# Antibody Fv substitutions against an ABM domain-containing protein from Clostridium

Target: MIIITAKSIVKQDKIDEFINLAKELVKKSVKESGCISYNLYQDINYENMFTFIEEWESKKAIKSHNDSDHFKTIVPELEKLREKSADINLYKKI

Starting Fv, numbered sequentially along VH and along VL: VH: QVQLQESGPELVKPGASVKISCKASGYNINDNKMSWVKQSNGKSLEWIGIIYPEYGIINYNQKFKGKATLTVDQASSTAYMQLNSLTSEDSAVYYCVRTDTKKNNQIYWGQGTTLTVSS VL: DIVLTQSPSSIYASLGERVTLTCKASQDIGGYLNWFQQKPGKSPKTLIYRTSNLADGVPSRFSGGGSGQDYSLTISSLEFEDIGIYYCLQDKGMTFTFGGGTRLEIK

Predicted starting complex, target first:
Amino acid sequence: MIIITAKSIVKQDKIDEFINLAKELVKKSVKESGCISYNLYQDINYENMFTFIEEWESKKAIKSHNDSDHFKTIVPELEKLREKSADINLYKKI
Amino acid sequence: QVQLQESGPELVKPGASVKISCKASGYNINDNKMSWVKQSNGKSLEWIGIIYPEYGIINYNQKFKGKATLTVDQASSTAYMQLNSLTSEDSAVYYCVRTDTKKNNQIYWGQGTTLTVSS
Amino acid sequence: DIVLTQSPSSIYASLGERVTLTCKASQDIGGYLNWFQQKPGKSPKTLIYRTSNLADGVPSRFSGGGSGQDYSLTISSLEFEDIGIYYCLQDKGMTFTFGGGTRLEIK
């Protein structure tokens, strides 16, 4: 089991647009084979800060996700709405 | 483990594209994160992006989105960076940099690829 | 983005002296701090990785330390071959950022 966290700092005037696109990404990603969970969280203190927390069964599942049509369609649009590069971290359960 | 070998120097015309390769024998690219760095005039260092081939994850410096494309060929353990729509401002030395995830993230630099864009 | 501030911008020191360079991060980087040296016309060479680990083939007179936001590189006894520019580099997460460099020259 592999956990990915992807933190985004969103342009202040693009928050609603980000949420709408990100929810579509979540909806499609949770249906993928090997996706254990895929959720979007908003920072309690900073309304423009969000984190995707993803759980995957395998490296293969992650690769399939990154090659998916919904990832290739939605993620580039999400990137345009961020102020800077995403903060991405990977974890394994010990 | 041997040094990273980048493809040789490039002289290209404005508007063209170039693809720089980065490889070493005896390493598995899946044990590494591969980064690319631009150095202008022997001074300014700018991170372009990073690819983690084991997971298929890519992260770009926002400044280089649309300019640079990072890929890997896992079968040959070769990393690539393509630069598009070249201008004189893209003239620089480009380094590939590997972070060995099996050796406590020790960082290794390529020899650099000099790119010259001239009319 | 994480900002790295190196100081001093240049050092002018004698052979055999102890030299210390510092690198301050704009936030806690959890020890993901590296040091590299670059000589004119040459590719960079990693000296220290993950705060204090000596890279392969690097002389033991080089050492690194620090935690959180504050990091240092020390040369215990300066030699002529140590002339060059020294950079810090953070690699926390899936990003790189660089310090502005410290030029080391010998009297």

Every structure, gain, loss and neutral effect described here is computed rather than measured.

## VH G56S

Is VH G56S a gain, a loss or neutral for binding?

Prediction: A large gain. The starting Fv has no reliable modelled pose. With serine in CDR-H2, the mutant docks, and VH S56 hydrogen-bonds to the target's helical residues K63 and D67. The small polar side chain, which glycine lacks, probably anchors the loop. This mutant becomes the current lead.

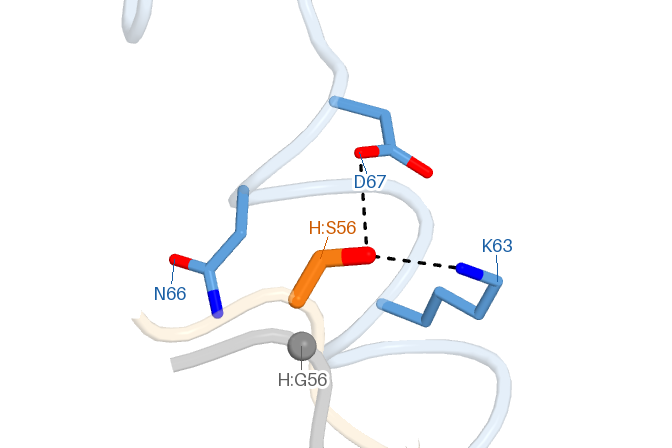
VH G56S near target K63, N66 and D67, with the old side chain gray, the new orange and the target's residues blue. These views use one predicted model apiece and draw its polar contacts as dashes; a bond that most other predictions lack is treated as absent in the text.

## VH Y55V + VL T95I

Is this mutant expected to bind better than the current lead?

Prediction: Yes, it enhances binding. In CDR-H2, valine keeps tyrosine's packing against target K59 and I62 and its backbone hydrogen bond to N66, but gives up L90. In CDR-L3, isoleucine rests on target S85, where threonine only grazes S85 and A86. VH I57 also gains contact with target I88. A closer nonpolar fit may be responsible, though neither substitution is isolated. Both carry forward.

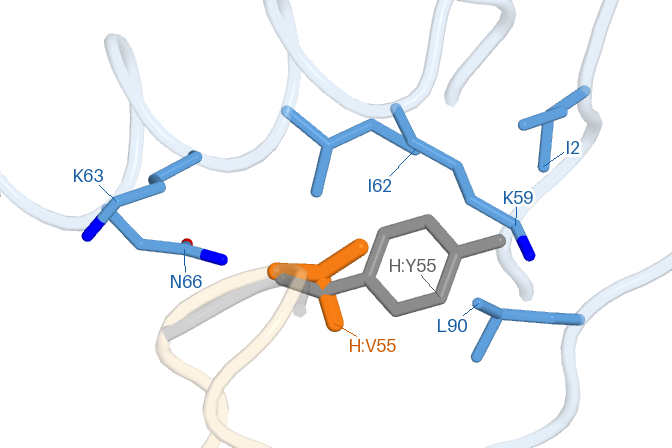
VH Y55V with target I2, K59, I62, K63, N66 and L90.

## VH N59L + VL I95V

Is this pair an upgrade?

Prediction: No, a downgrade. Leucine in CDR-H2 still meets target I88, but cannot make asparagine's hydrogen bond to the A86 backbone. The shorter VL valine loses target S85. Three other contacts disappear: VH Q62 with the target R82 backbone, VH K65 with target E79, and the backbone hydrogen bond between VL G93 and target I88. Either substitution could be loosening this region. The current lead stays.

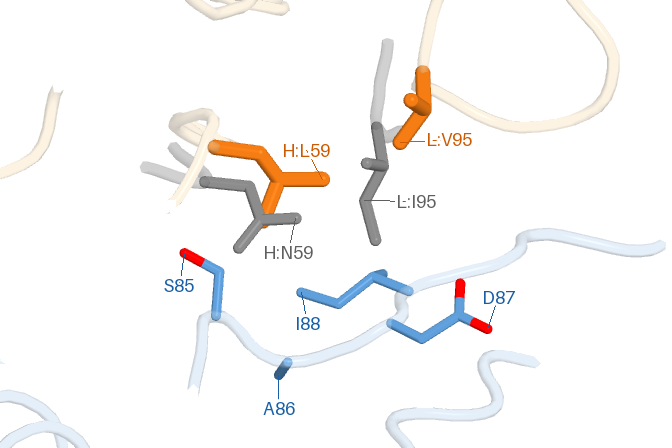
VH N59L + VL I95V with target S85, A86, D87 and I88.

## VH N59G + VL G93D

Does this mutant count as a gain, a loss or neutral?

Prediction: A large loss, with no dependable pose. Glycine removes the VH side chain that bonds to target A86 and lies against I88. In CDR-L3, aspartate adds bulk and charge where VL G93 pairs with the target I88 backbone, near acidic D87. Both are plausible causes, and neither is kept.

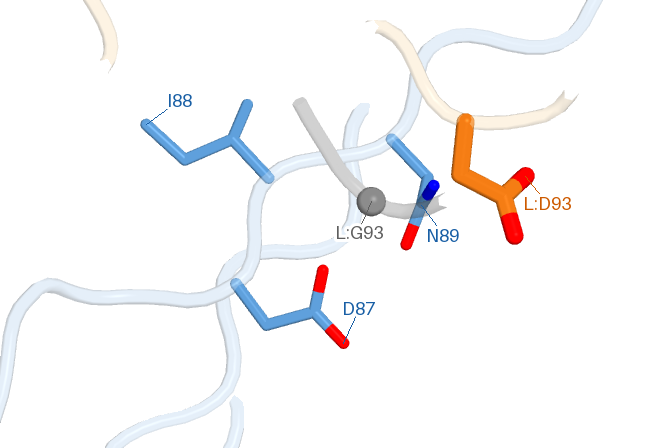
VL G93D with target D87, I88 and N89.

## VH V55T + VH S56G

Does this mutant improve modelled binding?

Prediction: No, it greatly reduces it. Threonine preserves valine's contacts and adds a backbone hydrogen bond with target K63. Glycine, however, only brushes target K63 and N66, giving up serine's bonds to K63 and D67. VH I57 also shifts from target I88 to L90. The lost serine bonds may matter most, but the effects are not separated. The current lead stands.

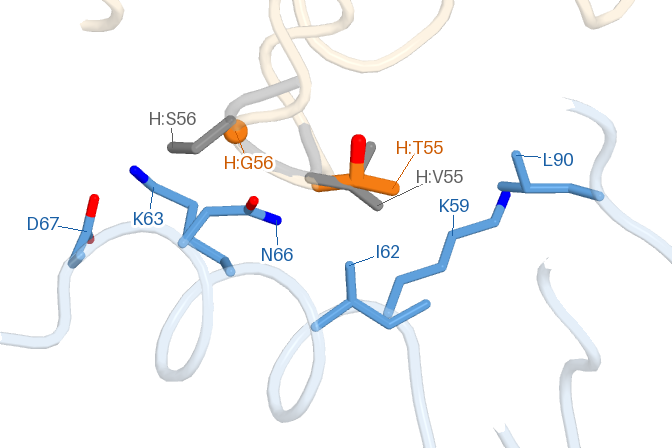
VH V55T + VH S56G with target K59, I62, K63, N66, D67 and L90.

## VH Y52N + VH S56L

Are these substitutions an upgrade?

Prediction: No, a major downgrade. VH Y52 in CDR-H2 lightly touches target K59 and L90, and asparagine makes no lasting contact. VH L56 lies against target N66 and D67, with a backbone hydrogen bond to N66, but loses serine's bonds. A greasy side chain seems poorly matched to this polar patch, although Y52N may contribute. Both are dropped.

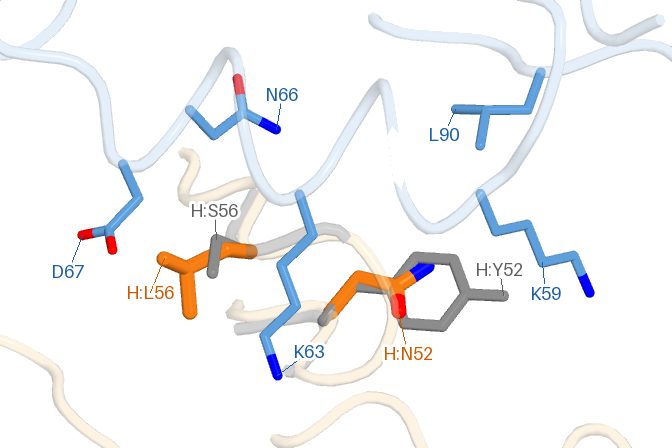
VH Y52N + VH S56L with target K59, K63, N66, D67 and L90.

## VH V55A + VH S56T + VL K92D

Gain, loss or neutral: which describes this mutant?

Prediction: A large loss, and the pose becomes uncertain. Alanine offers target K59 and I62 less surface than valine. Threonine keeps a hydroxyl, but its extra methyl could crowd target K63 and D67. VL K92D reverses a CDR-L3 charge that just reaches target N89. The cause cannot be singled out, and the current lead remains.

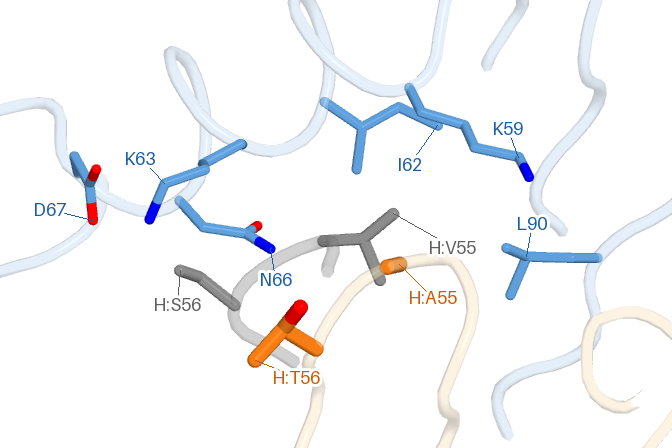
VH V55A + VH S56T with target K59, I62, K63, N66, D67 and L90.

## VL I29V

Is VL I29V predicted to strengthen binding?

Prediction: No, binding is essentially unaltered. Neither isoleucine nor valine at this CDR-L1 position holds a contact with the target, so trimming one carbon probably matters little. The current lead keeps isoleucine.

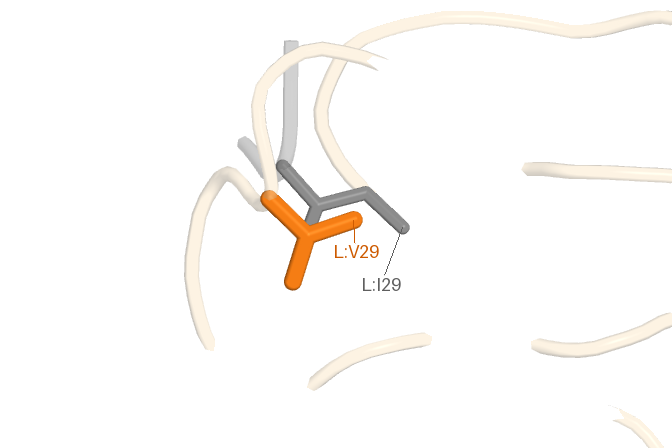
VL I29V, with no target residue close enough to draw.

## VH E54R + VL M94E

Is this combination an upgrade?

Prediction: No, a steep downgrade with no convincing pose. VH E54 in CDR-H2 lies along target K59 and forms a salt bridge with it, whereas arginine would bring like charges together. VL M94 in CDR-L3 covers target I88, a nonpolar partner ill suited to glutamate. Either mismatch could explain the result, and neither carries forward.

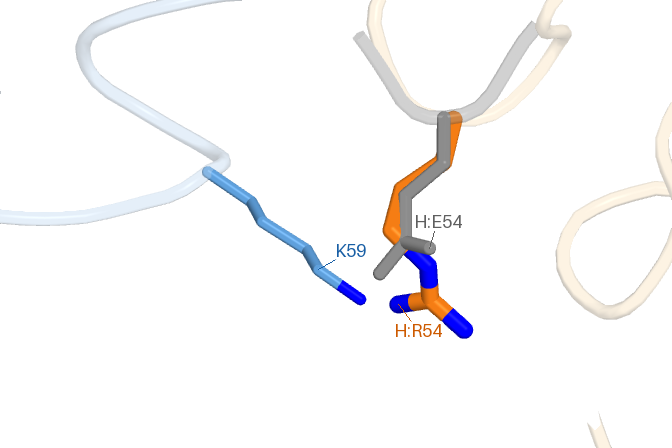
VH E54R beside target K59, with the mutant laid onto the current lead's pose.

## VH V55Q

Is VH V55Q a gain, a loss or neutral?

Prediction: A large loss. This substitution alone leaves the model unable to place the Fv reliably. Valine, like the earlier and larger tyrosine, presses against target I62 and K59. Glutamine's flexible, polar side chain probably suits that surface less well. Valine stays.

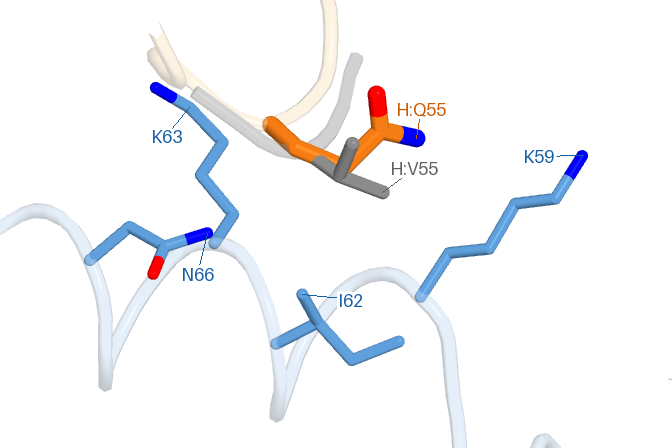
VH V55Q near target K59, I62, K63 and N66, laid onto the current lead's pose.

## VL I29V + VL Y32N + VL M94F

Does this mutant enhance computed binding?

Prediction: Yes, it enhances binding. Methionine reaches only target I88, while phenylalanine spans I88 and L90 on the strand. The two CDR-L1 positions make no stable target contact before or after. Some contacts go: VH N59 with target I88, VL D1 with target K84, and the VL G93 backbone bond to target I88. Broader hydrophobic coverage is a likely explanation, but an indirect effect from CDR-L1 is possible. All three enter the current lead.

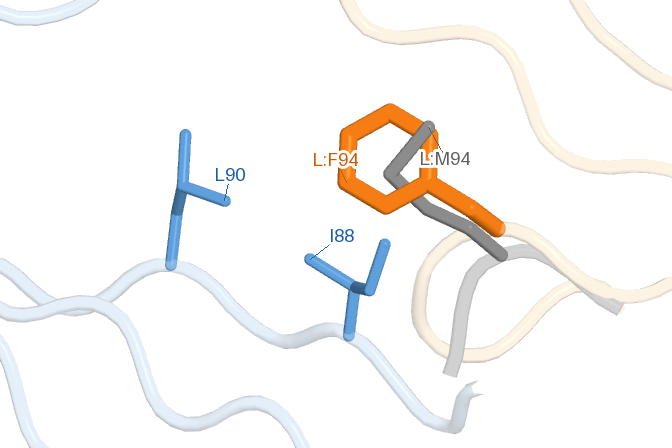
VL M94F with target I88 and L90.

## VH E54G + VH S56Q

Is this mutant an upgrade?

Prediction: No, a severe downgrade without a settled pose. Glycine removes the salt bridge to target K59. Glutamine can form hydrogen bonds, but may be too long to stand in for serine beside target K63 and D67. Two polar contacts on the helix change together, so their shares are unknown. Neither substitution is retained.

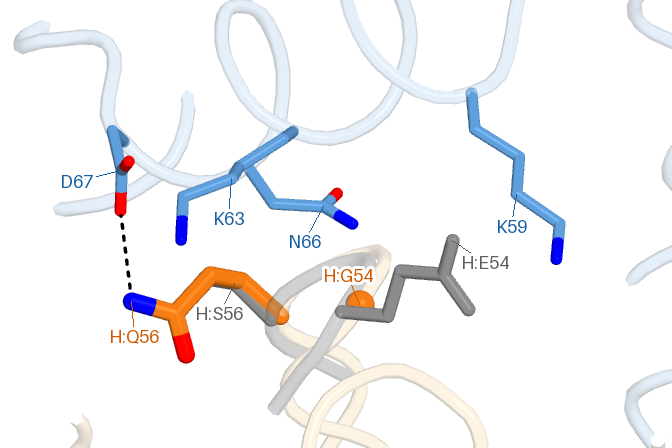
VH E54G + VH S56Q with target K59, K63, N66 and D67.

## VH S56G

Taken alone, is VH S56G a gain, a loss or neutral?

Prediction: A large loss. Restoring glycine removes the hydroxyl that engages target K63 and D67, and no trustworthy pose remains. This mirrors the first mutant and suggests that the substitutions acquired since cannot compensate. Serine stays.

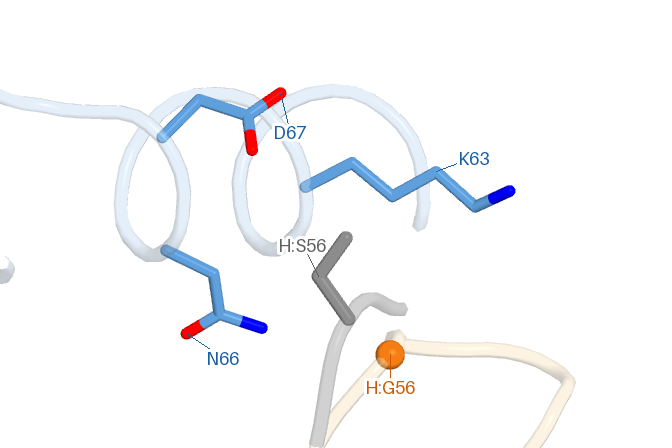
VH S56G with target K63, N66 and D67.

## VH S56E + VL G93E + VL F94L

Is this mutant expected to bind more tightly?

Prediction: No, far more weakly, with no reliable pose. VH E56 would put a negative charge near target D67. VL E93 adds another where glycine skims target I88 and N89, and leucine replaces the ring covering target I88 and L90. Repulsion and poorer packing could both contribute. The current lead is unchanged.

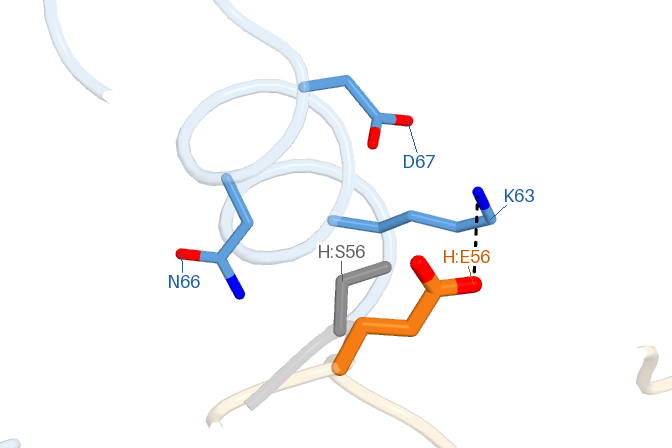
VH S56E with target K63, N66 and D67.

## VL F94G

Is VL F94G an upgrade?

Prediction: No, a large downgrade. Deleting the ring removes the side chain that covers target I88 and L90, and the Fv no longer docks with confidence. Since methionine also supports a pose, the position appears to need hydrophobic bulk. Phenylalanine stays.

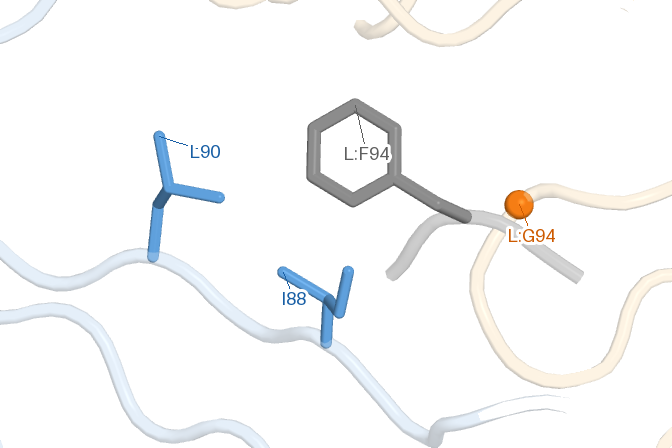
VL F94G with target I88 and L90.

## VH P53V

Is VH P53V a gain, a loss or neutral?

Prediction: A loss. Proline in CDR-H2 makes only glancing contact with target K63, while valine forms a backbone hydrogen bond to it. The contacts do not explain the decline; proline may help hold the loop in shape. It stays in place.

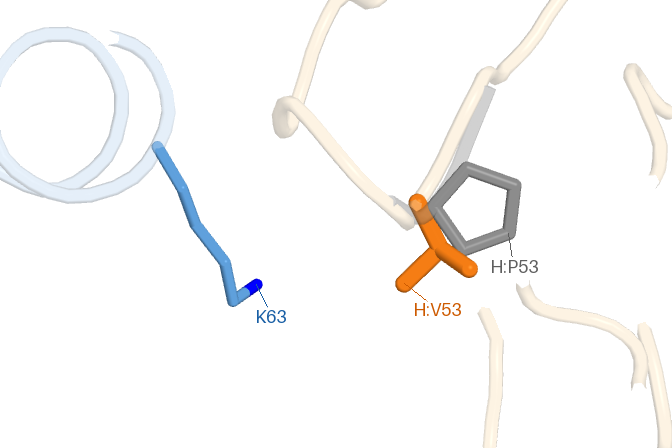
VH P53V with target K63.

## What this target wants from a binder

The best design overall carries VH Y55V + VH G56S + VL I29V + VL Y32N + VL M94F + VL T95I. It is predicted to bind far better than the starting Fv, with moderate confidence in the interface.

Final Fv: VH: QVQLQESGPELVKPGASVKISCKASGYNINDNKMSWVKQSNGKSLEWIGIIYPEVSIINYNQKFKGKATLTVDQASSTAYMQLNSLTSEDSAVYYCVRTDTKKNNQIYWGQGTTLTVSS VL: DIVLTQSPSSIYASLGERVTLTCKASQDVGGNLNWFQQKPGKSPKTLIYRTSNLADGVPSRFSGGGSGQDYSLTISSLEFEDIGIYYCLQDKGFIFTFGGGTRLEIK

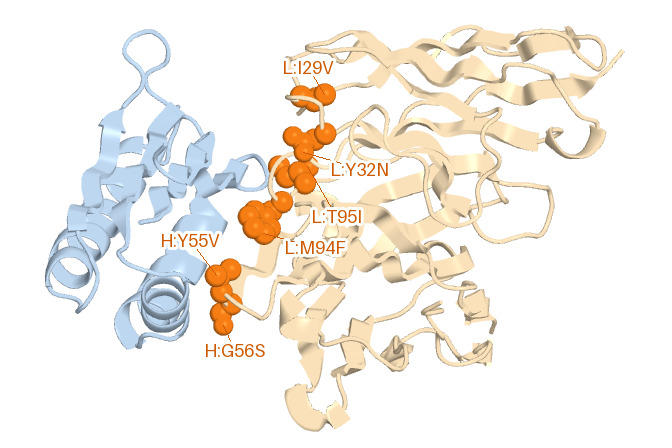
The final complex, with the target pale blue, the binder pale orange and side chains that differ from the start as orange spheres.

Along the target's helix, the predictions favor small, polar VH S56 for K63 and D67, nonpolar VH V55 for K59 and I62, and acidic VH E54 for K59, with VH P53 retained beside them.

On the target's strand, they favor a large hydrophobic side chain, VL F94, across I88 and L90, with VH I57 also meeting I88. The adjoining target loop takes hydrogen bonds from VH N59 at A86 and from the backbones of framework VH Y60 and VH Q62 at S85. VH K65 adds a salt bridge to target E79.

The clearest things to avoid, each tested alone, are glycine at VH 56 or VL 94, glutamine at VH 55 and valine at VH 53. The predictions also disfavor larger residues at VH 56, replacing VH E54 or VH N59, and acidic residues at VL 92 to 94, though that evidence comes only from combined substitutions.